# Nanobody edits at the surface of a Pseudomonas DUF6957 protein

Target, a DUF6957 domain-containing protein from Pseudomonas: MLDDTGVPLNGSSEDVEVLKNHLLEKYPRKPFCLVEEWTIFRADVSHTDLEKIEKAGHEPLFVFAHKVVHDSRSRFQPGDWVRSSMAISFDGVMFETKNTVYALMGGGQERLANLKTIFSFF

Starting nanobody (VHH): QVQLQESGGGLVQAGGSLRLSCKASGISFGIIMLTWYRQAPGKERELVALIYDDGFGITVDSVKGRFTISRDNVQNTVYLEMNNLKPEDTAVYYCNAEEMDPFRSYWGQGTQVTVSS

Predicted complex (target, then binder):
């Protein structure tokens, strides 16, 4: 378990409008959310729970972002924070959940945390 | 607006069992995740268990093997089966629902569970 310092990661360096266009082309019907100041939480779960997660088609990852840049469905205003549901895929920039693609902009980090910690932010 | 109504709390002796229920109504976009939290006197509200709309559920380590979460998507109801209850499980149990992703959540009023020794 990492203390309070995560592993640094880099997201997209593309301009906002370019990134929006890429998302519209790649995910024409799926909501997307551009975010900055993000952290990937890797859930520290038992081996048994990890097997259940993977069998269900998920990865044990959540993204928390302090700053929404743009939400394609206006579910949040710019500057809002968000916490995702559990990932179905993550390629280093596009964090996809069942209902949303989060495009991770700029720098961020990955941290190991238990579920109680991940679900302690209200 | 989503509204949540918890039931099934009460007083039980240590080693006993309870089943909590939480019924959701007023749903517009489908409920992605239902969650049980609890808050003991003098403590912060904490996660107990969560379950997704596909039936995938997980419980936290402190209740693993004793508590089971399930949901009925037809009735829009989540259950928490609590077995081998201990005095430290005494708390107000809250149901939480997430209707959309990104996070937007709704809370029930809570139901008291009291476990006597």
């Amino acid at each position: 378990m990492l203390d309070d310092t995560g592993v640094p990661l880099n997201g997209s360096s593309e301009d906002v409008e370019v990134l929006k266009n890429h998302l519209l082309e790649k995910y024409p019907r799926k909501p997307f959310c551009l975010v900055e100041e993000w952290t990937i939480f890797r859930a520290d779960v038992s081996h048994t729970d990890l097997e259940k997660i993977e069998k269900a088609g998920h990865e044990p990852l959540f993204v928390f972002a302090h700053k929404v840049v743009h939400d394609s469905r206006s579910r949040f205003q710019p500057g809002d924070w968000v916490r995702s549901s559990m990932a179905i895929s993550f390629d280093g920039v596009m964090f996809e959940t069942k209902n949303t693609v989060y495009a991770l902009m700029g720098g961020g980090q990955e941290r190991l945390a238990n579920l109680k910690t991940i679900f302690s932010f209200f | 607006q989503v509204q949540l109504q918890e039931s099934g709390g009460g007083l039980v002796q240590a080693g006993g069992s309870l089943r909590l229920s939480c019924k959701a109504s007023g749903i517009s976009f489908g409920i992605i995740m239902l969650t049980w939290y609890r808050q003991a006197p003098g403590k912060e509200r904490e996660l107990v268990a969560l379950i997704y709309d596909d039936g995938f559920g997980i419980t936290v380590d402190s209740v693993k093997g004793r508590f089971t979460i399930s949901r009925d998507n037809v009735q829009n109801t989540v259950y928490l089966e609590m077995n081998n209850l201990k005095p430290e499980d005494t708390a107000v149990y809250y149901c939480n629902a997430e209707e959309m992703d990104p996070f937007r959540s709704y809370w029930g009023q809570g139901t008291q569970v009291t476990v006597s020794s």

The site comprised a helical region (target Asp49, Lys52, Ile53, Ala56, Leu115, Lys116 and Phe119) and adjoining loops and strands, including target Arg75, Phe76, Arg83, Ser85, Met86 and Tyr102. The binder's framework and CDR2 covered the helices, while CDR3 lay among the loops. Numbering is sequential along each chain and follows no antibody scheme.

All structures and binding outcomes here came from computation, and none was measured. Each variant edited the binder and was compared with the parent, the best design up to that point.

## The CDR2 and CDR3 contact patches

The first variant changed leucine 50 to asparagine and aspartate 101 to glutamate. Leu50 had packed against target Phe119, and Asp101 had hydrogen bonded to target Arg75, Ser85, Thr97, Thr100 and Tyr102. Computed binding fell sharply, and no reliable pose emerged. Either a polar amide against an aromatic ring or a longer acid in a close polar network could have been responsible.

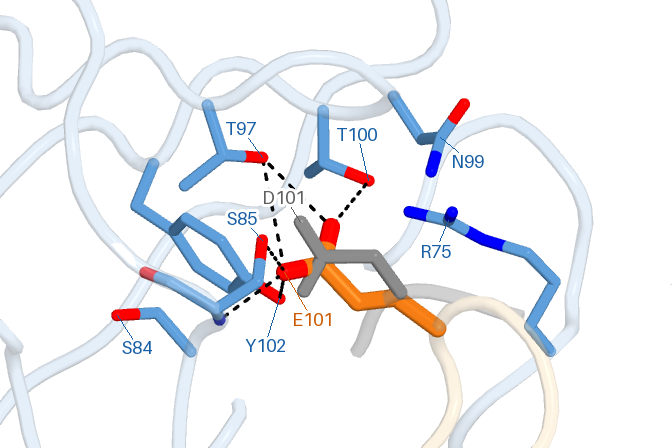
Aspartate 101 to glutamate near target Ser85, Thr97 and Tyr102, with the old side chain gray, the new one orange and target residues blue. The close-ups each come from a single predicted structure, whose polar contacts are dashed; the description keeps to bonds found in a majority of the models.

Phenylalanine 56 to tyrosine was paired with threonine 59 to arginine. Phe56 had rested on target Lys52, Ile53, Ala56 and Met86, whereas Thr59 only grazed target Asp49. The modelled interface deteriorated severely, leaving the binder's placement uncertain. The added hydroxyl may have suited this largely nonpolar patch poorly, although the arginine could also have contributed.

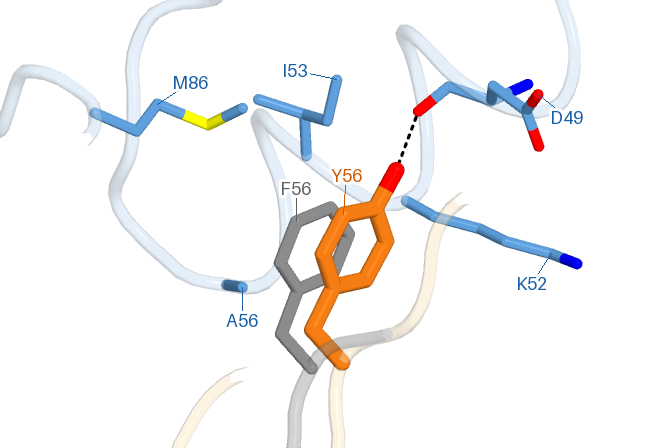
Phenylalanine 56 to tyrosine beside target Lys52, Ile53, Ala56 and Met86.

Phenylalanine 56 to leucine, at the same patch, came with methionine 100 to aspartate, which replaced a residue lying against target Arg75. This variant outperformed the parent in silico, and both edits were carried forward. Leu56 kept the ring's contacts and added target His58, which also gained a hydrogen bond from binder Asp54. Asp100 bonded to target Asn99, while binder Asp101 lost several bonds. Better fit at 56 and polar pairing at 100 were both plausible explanations.

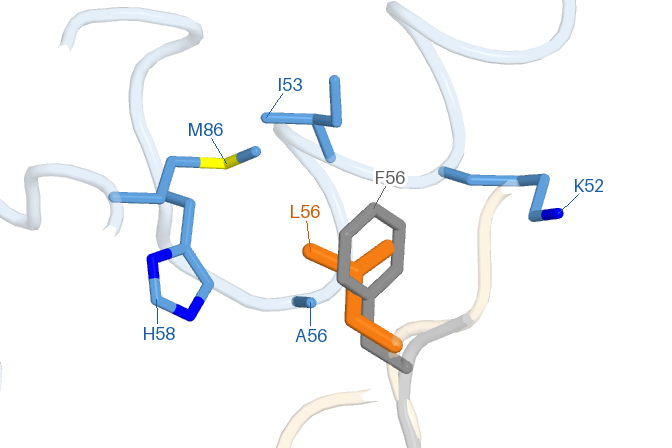
Phenylalanine 56 to leucine among target Lys52, Ile53, Ala56, His58 and Met86.

## CDR2 on the target helices

Isoleucine 58 to leucine was combined with aspartate 101 to leucine. Ile58 had contacted target Ile53 and Leu115, and Asp101 now only brushed target Arg75. Computed binding held steady, and the parent was retained. Leu58 additionally reached target Asp49, and Leu101 leaned on target Arg75. The first edit preserved hydrophobic character, and the second probably had little to disrupt.

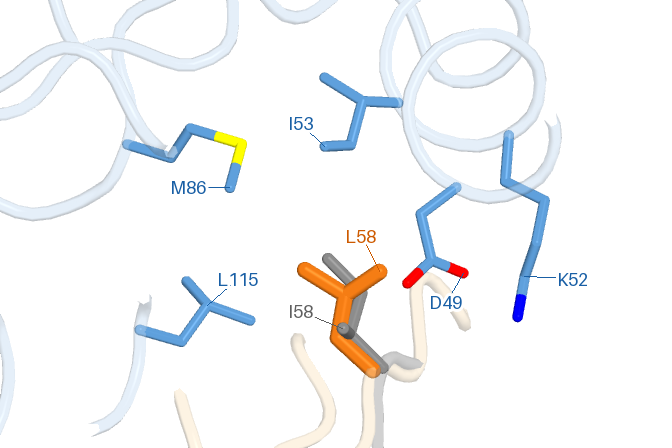
Isoleucine 58 to leucine near target Asp49, Ile53 and Leu115.

The next edits were leucine 50 to alanine, against target Phe119, and glycine 57 to alanine, where the binder backbone bonded to target Lys52. Together they were predicted to weaken binding. Both contacts survived, but binder Ile58 lost target Ile53. Alanine may have covered the aromatic ring less fully, or the methyl at 57 may have strained the loop.

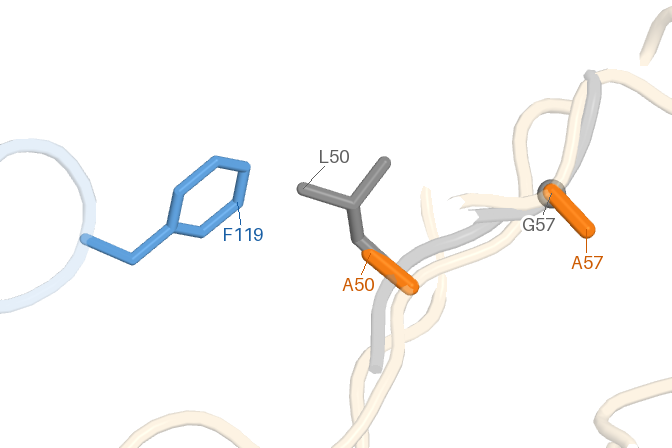
Leucine 50 to alanine and glycine 57 to alanine, with target Phe119.

Leucine 56 to asparagine and aspartate 100 to serine replaced the residues on the target's Ile53 patch and at target Asn99, respectively. The variant underperformed by a wide margin in silico. Asn56 retained only target Lys52, Ser100 made just glancing contacts, and binder Asp54 lost its bond to target His58. Because asparagine resembles leucine in size, the retreat suggested that position 56 needed nonpolar character.

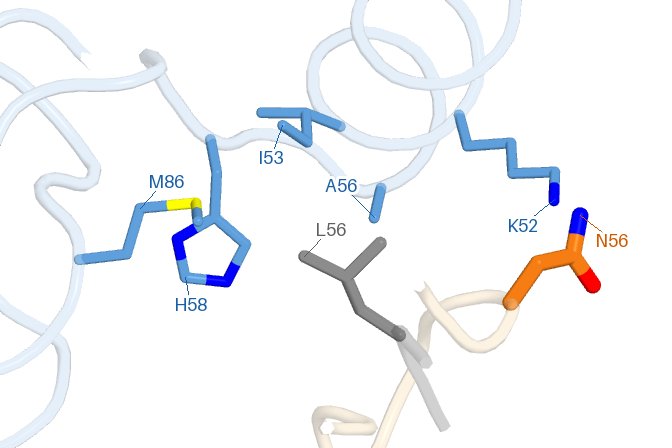
Leucine 56 to asparagine beside target Lys52, Ile53, Ala56 and Met86.

## The CDR3 tip and the other binding loops

Aspartate 101 to glutamate, at the fringe of target Arg75, accompanied phenylalanine 103 to tyrosine, whose original ring lay on target Phe76 and Tyr102. The modelled interface was essentially unchanged in quality, so neither edit was kept. Glu101 bonded to target Ser85, Thr97 and Tyr102, and Tyr103 stayed on target Phe76. Glutamate's tolerance here cast suspicion on Asn50 in the first variant, though the parents differed.

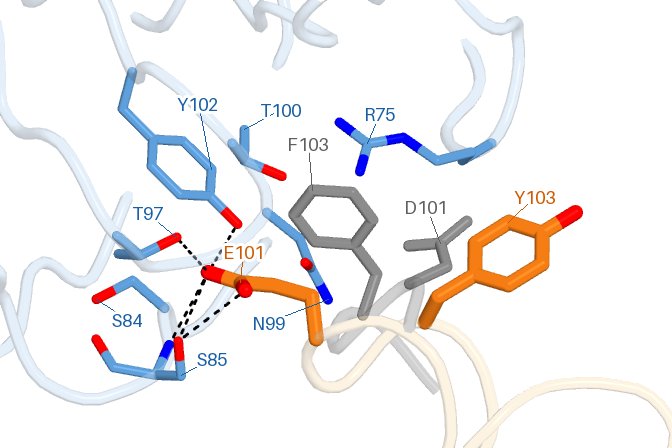
Aspartate 101 to glutamate and phenylalanine 103 to tyrosine, with target Arg75, Ser85, Thr97 and Tyr102.

Aspartate 53 to glutamate altered a salt bridge to target Lys98, while phenylalanine 103 to methionine removed the ring from target Phe76 and Tyr102. Computed binding stayed level, and the parent stood. Glu53 preserved the bridge and Met103 moved onto target Arg83, suggesting that either acid served and the ring was dispensable.

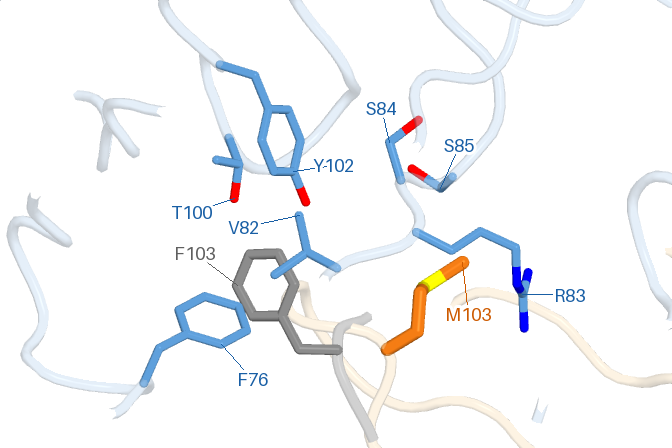
Phenylalanine 103 to methionine near target Phe76, Arg83 and Tyr102.

Leucine 56 to alanine shortened the side chain on the target's Ile53 patch, and aspartate 101 to threonine replaced a marginal contact with target Arg75. The pair was predicted to weaken binding greatly. The pose shifted: binder Ala56 scarcely reached target Ala56, binder Gly57 lost its bond to target Lys52, and Thr101 met target Phe76. Lost hydrophobic bulk at 56 was the likelier cause, since position 101 had accepted dissimilar residues.

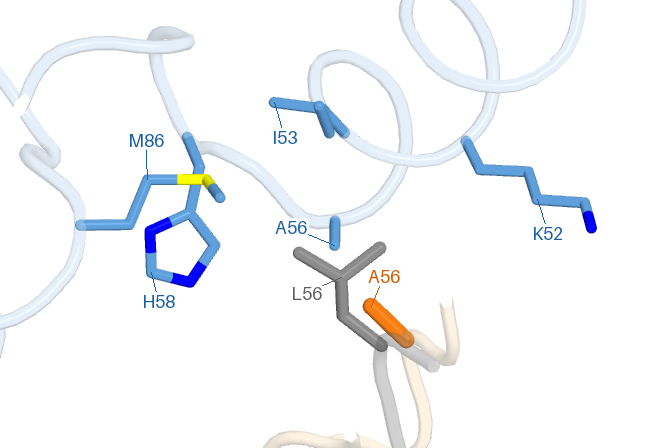
Leucine 56 to alanine facing target Lys52, Ile53, Ala56 and Met86.

Leucine 56 to arginine, again at that patch, was tested with aspartate 100 to proline, at the contact with target Asn99. Computed binding dropped steeply, with no dependable pose. A positive charge beside target Lys52 and nonpolar side chains was probably unfavorable, and proline may also have distorted CDR3.

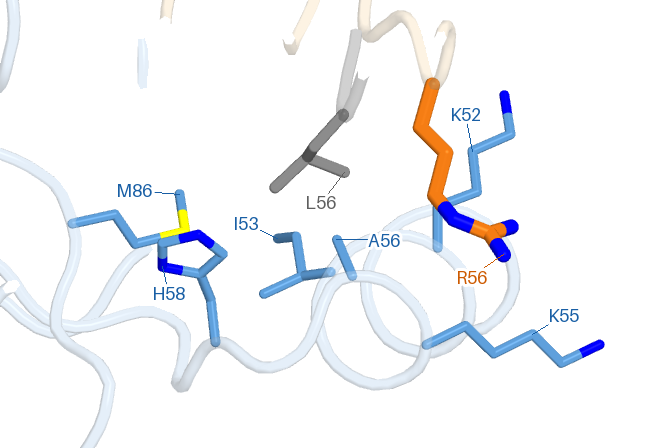
Leucine 56 to arginine near target Lys52, Ile53, Lys55 and His58.

Methionine 33 to isoleucine, in CDR1 against target Phe119, was joined by phenylalanine 103 to tyrosine, against target Phe76 and Tyr102. The variant matched the parent in silico and was set aside. Ile33 kept target Phe119 and added Ser85, while Tyr103 bonded to the backbone of target Arg75. Both edits were conservative, and their extra contacts brought no evident benefit.

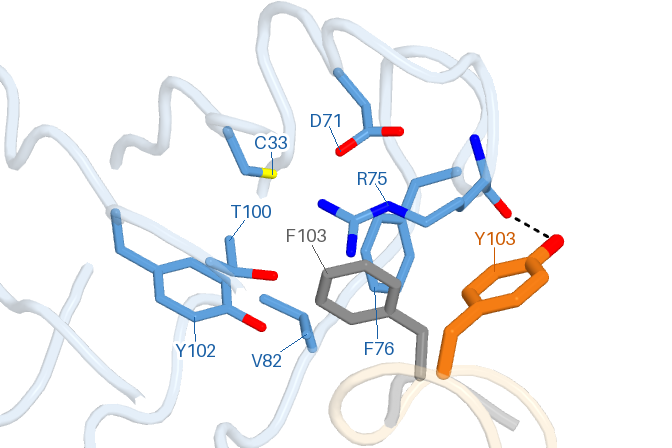
Phenylalanine 103 to tyrosine beside target Arg75, Phe76 and Tyr102.

## CDR2 between target His58 and Phe119

Tyrosine 52 to leucine was combined with isoleucine 58 to leucine. Tyr52 had packed on target Ser85 and Met86 and bonded to the latter's backbone, while Ile58 had touched target Ile53 and Leu115. The modelled interface improved, and this variant became the parent. Leu52 settled against target His58, Leu58 added target Asp49, and binder Asp101 regained bonds to target Ser85. Removing the tyrosine may have freed space around that serine. Leu58 had given no gain in its earlier pairing, but neither edit was tested alone.

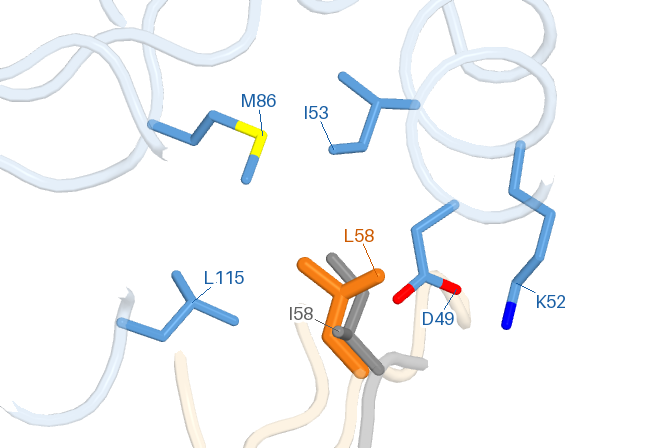
Isoleucine 58 to leucine among target Asp49, Ile53 and Leu115.

Leucine 50 to aspartate, on target Phe119, came with threonine 59 to valine, at the edge of target Leu115. Computed binding went down. Asp50 hardly reached the ring, and Val59 made no lasting contact. As with asparagine and alanine at 50, reduced nonpolar cover of target Phe119 was a likely reason.

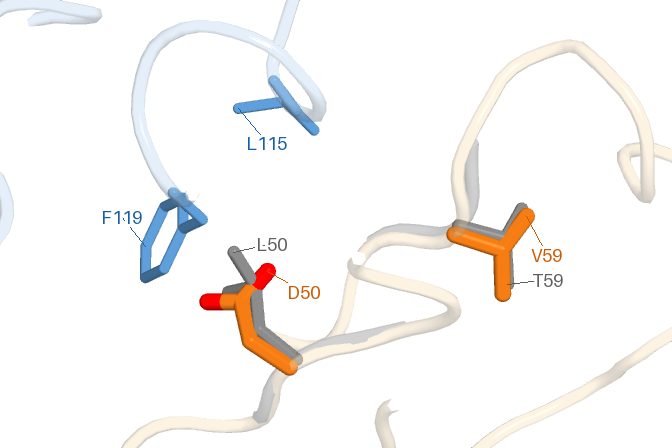
Leucine 50 to aspartate and threonine 59 to valine, with target Leu115 and Phe119.

Aspartate 54 to methionine and glycine 57 to asparagine changed the residues that hydrogen bonded to target His58 and Lys52, respectively. The modelled interface deteriorated markedly. In a shifted pose, Met54 lay on target Ala56, His58 and Met86, Asn57 lost steady contact, and binder Glu46 lost its salt bridge to target Lys116. Methionine may have pulled the loop out of register by trading a directional bond for nonpolar packing.

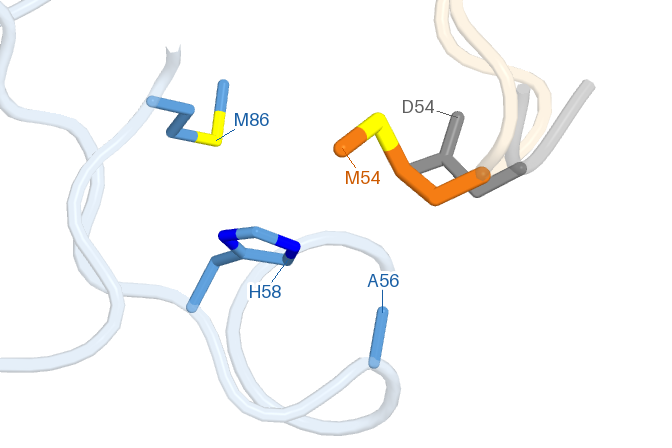
Aspartate 54 to methionine near target Ala56, His58 and Met86, with the old binder overlaid on the new pose.

## Around target Phe76 and Arg83

Glutamate 98 to lysine reversed the charge that paired with target Arg83, and phenylalanine 103 to glutamate replaced a ring now only skimming target Arg75 and Phe76. Computed binding showed no clear change, and the parent remained. Lys98 bonded to the backbone of target Arg83, while Glu103 formed a salt bridge with target Arg75. One ion pair may have compensated for the other.

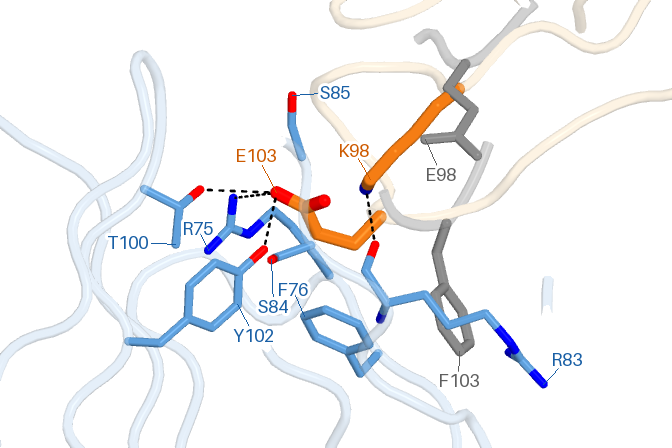
Phenylalanine 103 to glutamate and glutamate 98 to lysine, with target Arg75, Phe76 and Arg83.

Glutamate 98 to aspartate shortened the same acid, alongside proline 102 to tyrosine. The proline had sat on target Phe76, Val82 and Arg83. This variant performed on a par with the parent in silico and was not adopted. Asp98 maintained the bridge, and binder Tyr102 packed on target Trp81, Arg83 and Phe122, apparently exchanging one surface for a comparable one.

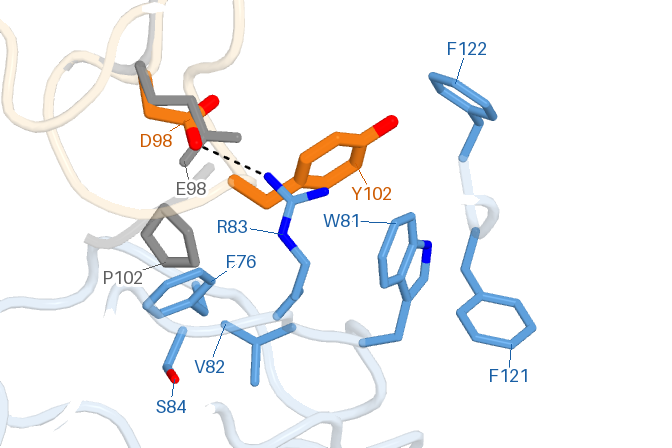
Proline 102 to tyrosine and glutamate 98 to aspartate, with target Trp81, Arg83 and Phe122.

Threonine 59 to histidine and phenylalanine 103 to valine replaced light contacts with target Leu115 and with target Arg75 and Phe76, respectively. They were predicted to leave binding about the same and were dropped. His59 made no stable contact, whereas Val103 formed a backbone hydrogen bond with target Arg83. Both positions seemed peripheral.

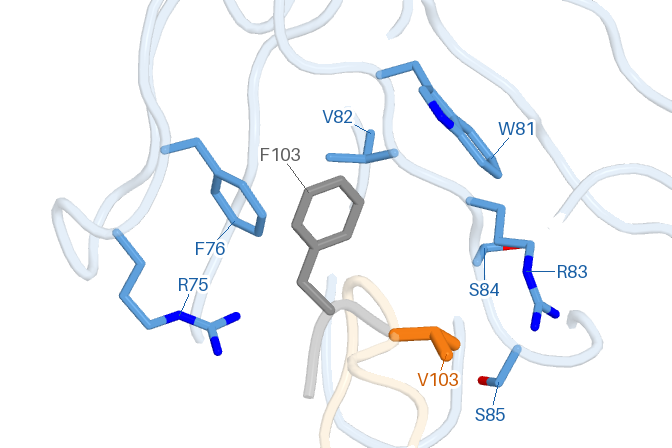
Phenylalanine 103 to valine near target Phe76, Arg83 and Ser84.

Leucine 52 to isoleucine, against target His58, was paired with phenylalanine 103 to leucine, at the margin of target Phe76. The modelled interface neither improved nor deteriorated, leaving the parent in place. Ile52 turned to target Met86 and Leu103 packed on target Phe76, suggesting that either branched residue suited position 52.

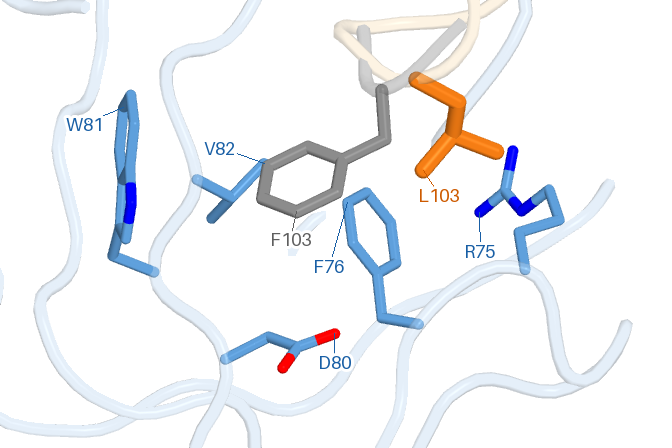
Phenylalanine 103 to leucine beside target Arg75 and Phe76.

Glycine 57 to asparagine, at the backbone bond to target Lys52, was combined with phenylalanine 103 to tyrosine, near target Arg75 and Phe76. Computed binding was comparable to the parent's, and the edits were not retained. Asn57 kept that bond and added another to target Lys52, while Tyr103 packed on target Arg75 and Phe76. This tolerance pointed to Met54 as the likelier cause of the earlier displacement involving Asn57.

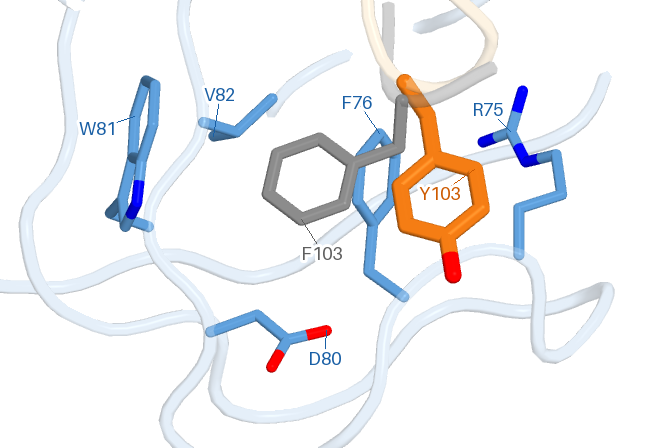
Phenylalanine 103 to tyrosine near target Arg75, Phe76 and Val82.

## The whole interface

The best design carried tyrosine 52 to leucine, phenylalanine 56 to leucine, isoleucine 58 to leucine and methionine 100 to aspartate. It far outperformed the starting nanobody in silico, and its interface was modelled with confidence.

Final sequence: QVQLQESGGGLVQAGGSLRLSCKASGISFGIIMLTWYRQAPGKERELVALILDDGLGLTVDSVKGRFTISRDNVQNTVYLEMNNLKPEDTAVYYCNAEEDDPFRSYWGQGTQVTVSS

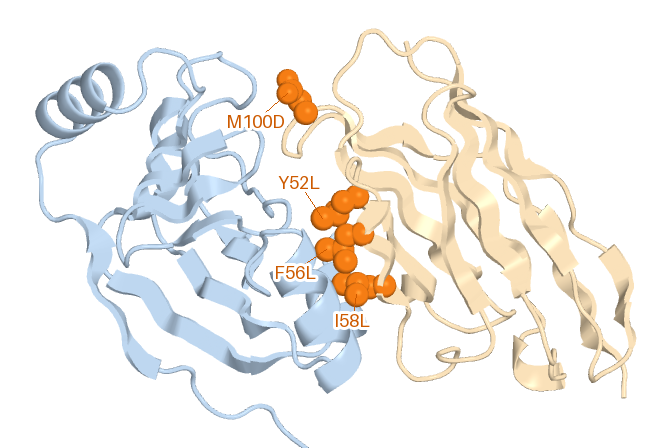
The final complex, with the target pale blue, the binder pale orange and side chains that differ from the start as orange spheres.

The predictions favored a hydrophobic binder face over the target helices, with Leu47 and Leu50 on target Phe119, Leu56 on target Ile53 and Ala56, and Leu58 on target Ile53 and Leu115. Leucine or isoleucine suited binder position 52, and framework Tyr37 and Trp107 covered target Phe122. Around this core, binder Glu46, Asp53, Lys64 and Glu98 paired with target Lys116, Lys98, Asp49 and Arg83, respectively, and binder Asp54 bonded to target His58. CDR3 was more permissive: binder Asp101 bonded to target Ser85, Thr97 and Tyr102, but positions 101 and 103 accepted varied side chains, and extra contacts there brought no predicted gain. Although edits always came in pairs, the predictions argued against small, polar or charged residues at binder positions 50 and 56, and more tentatively against replacing binder Asp54 with a hydrophobic residue.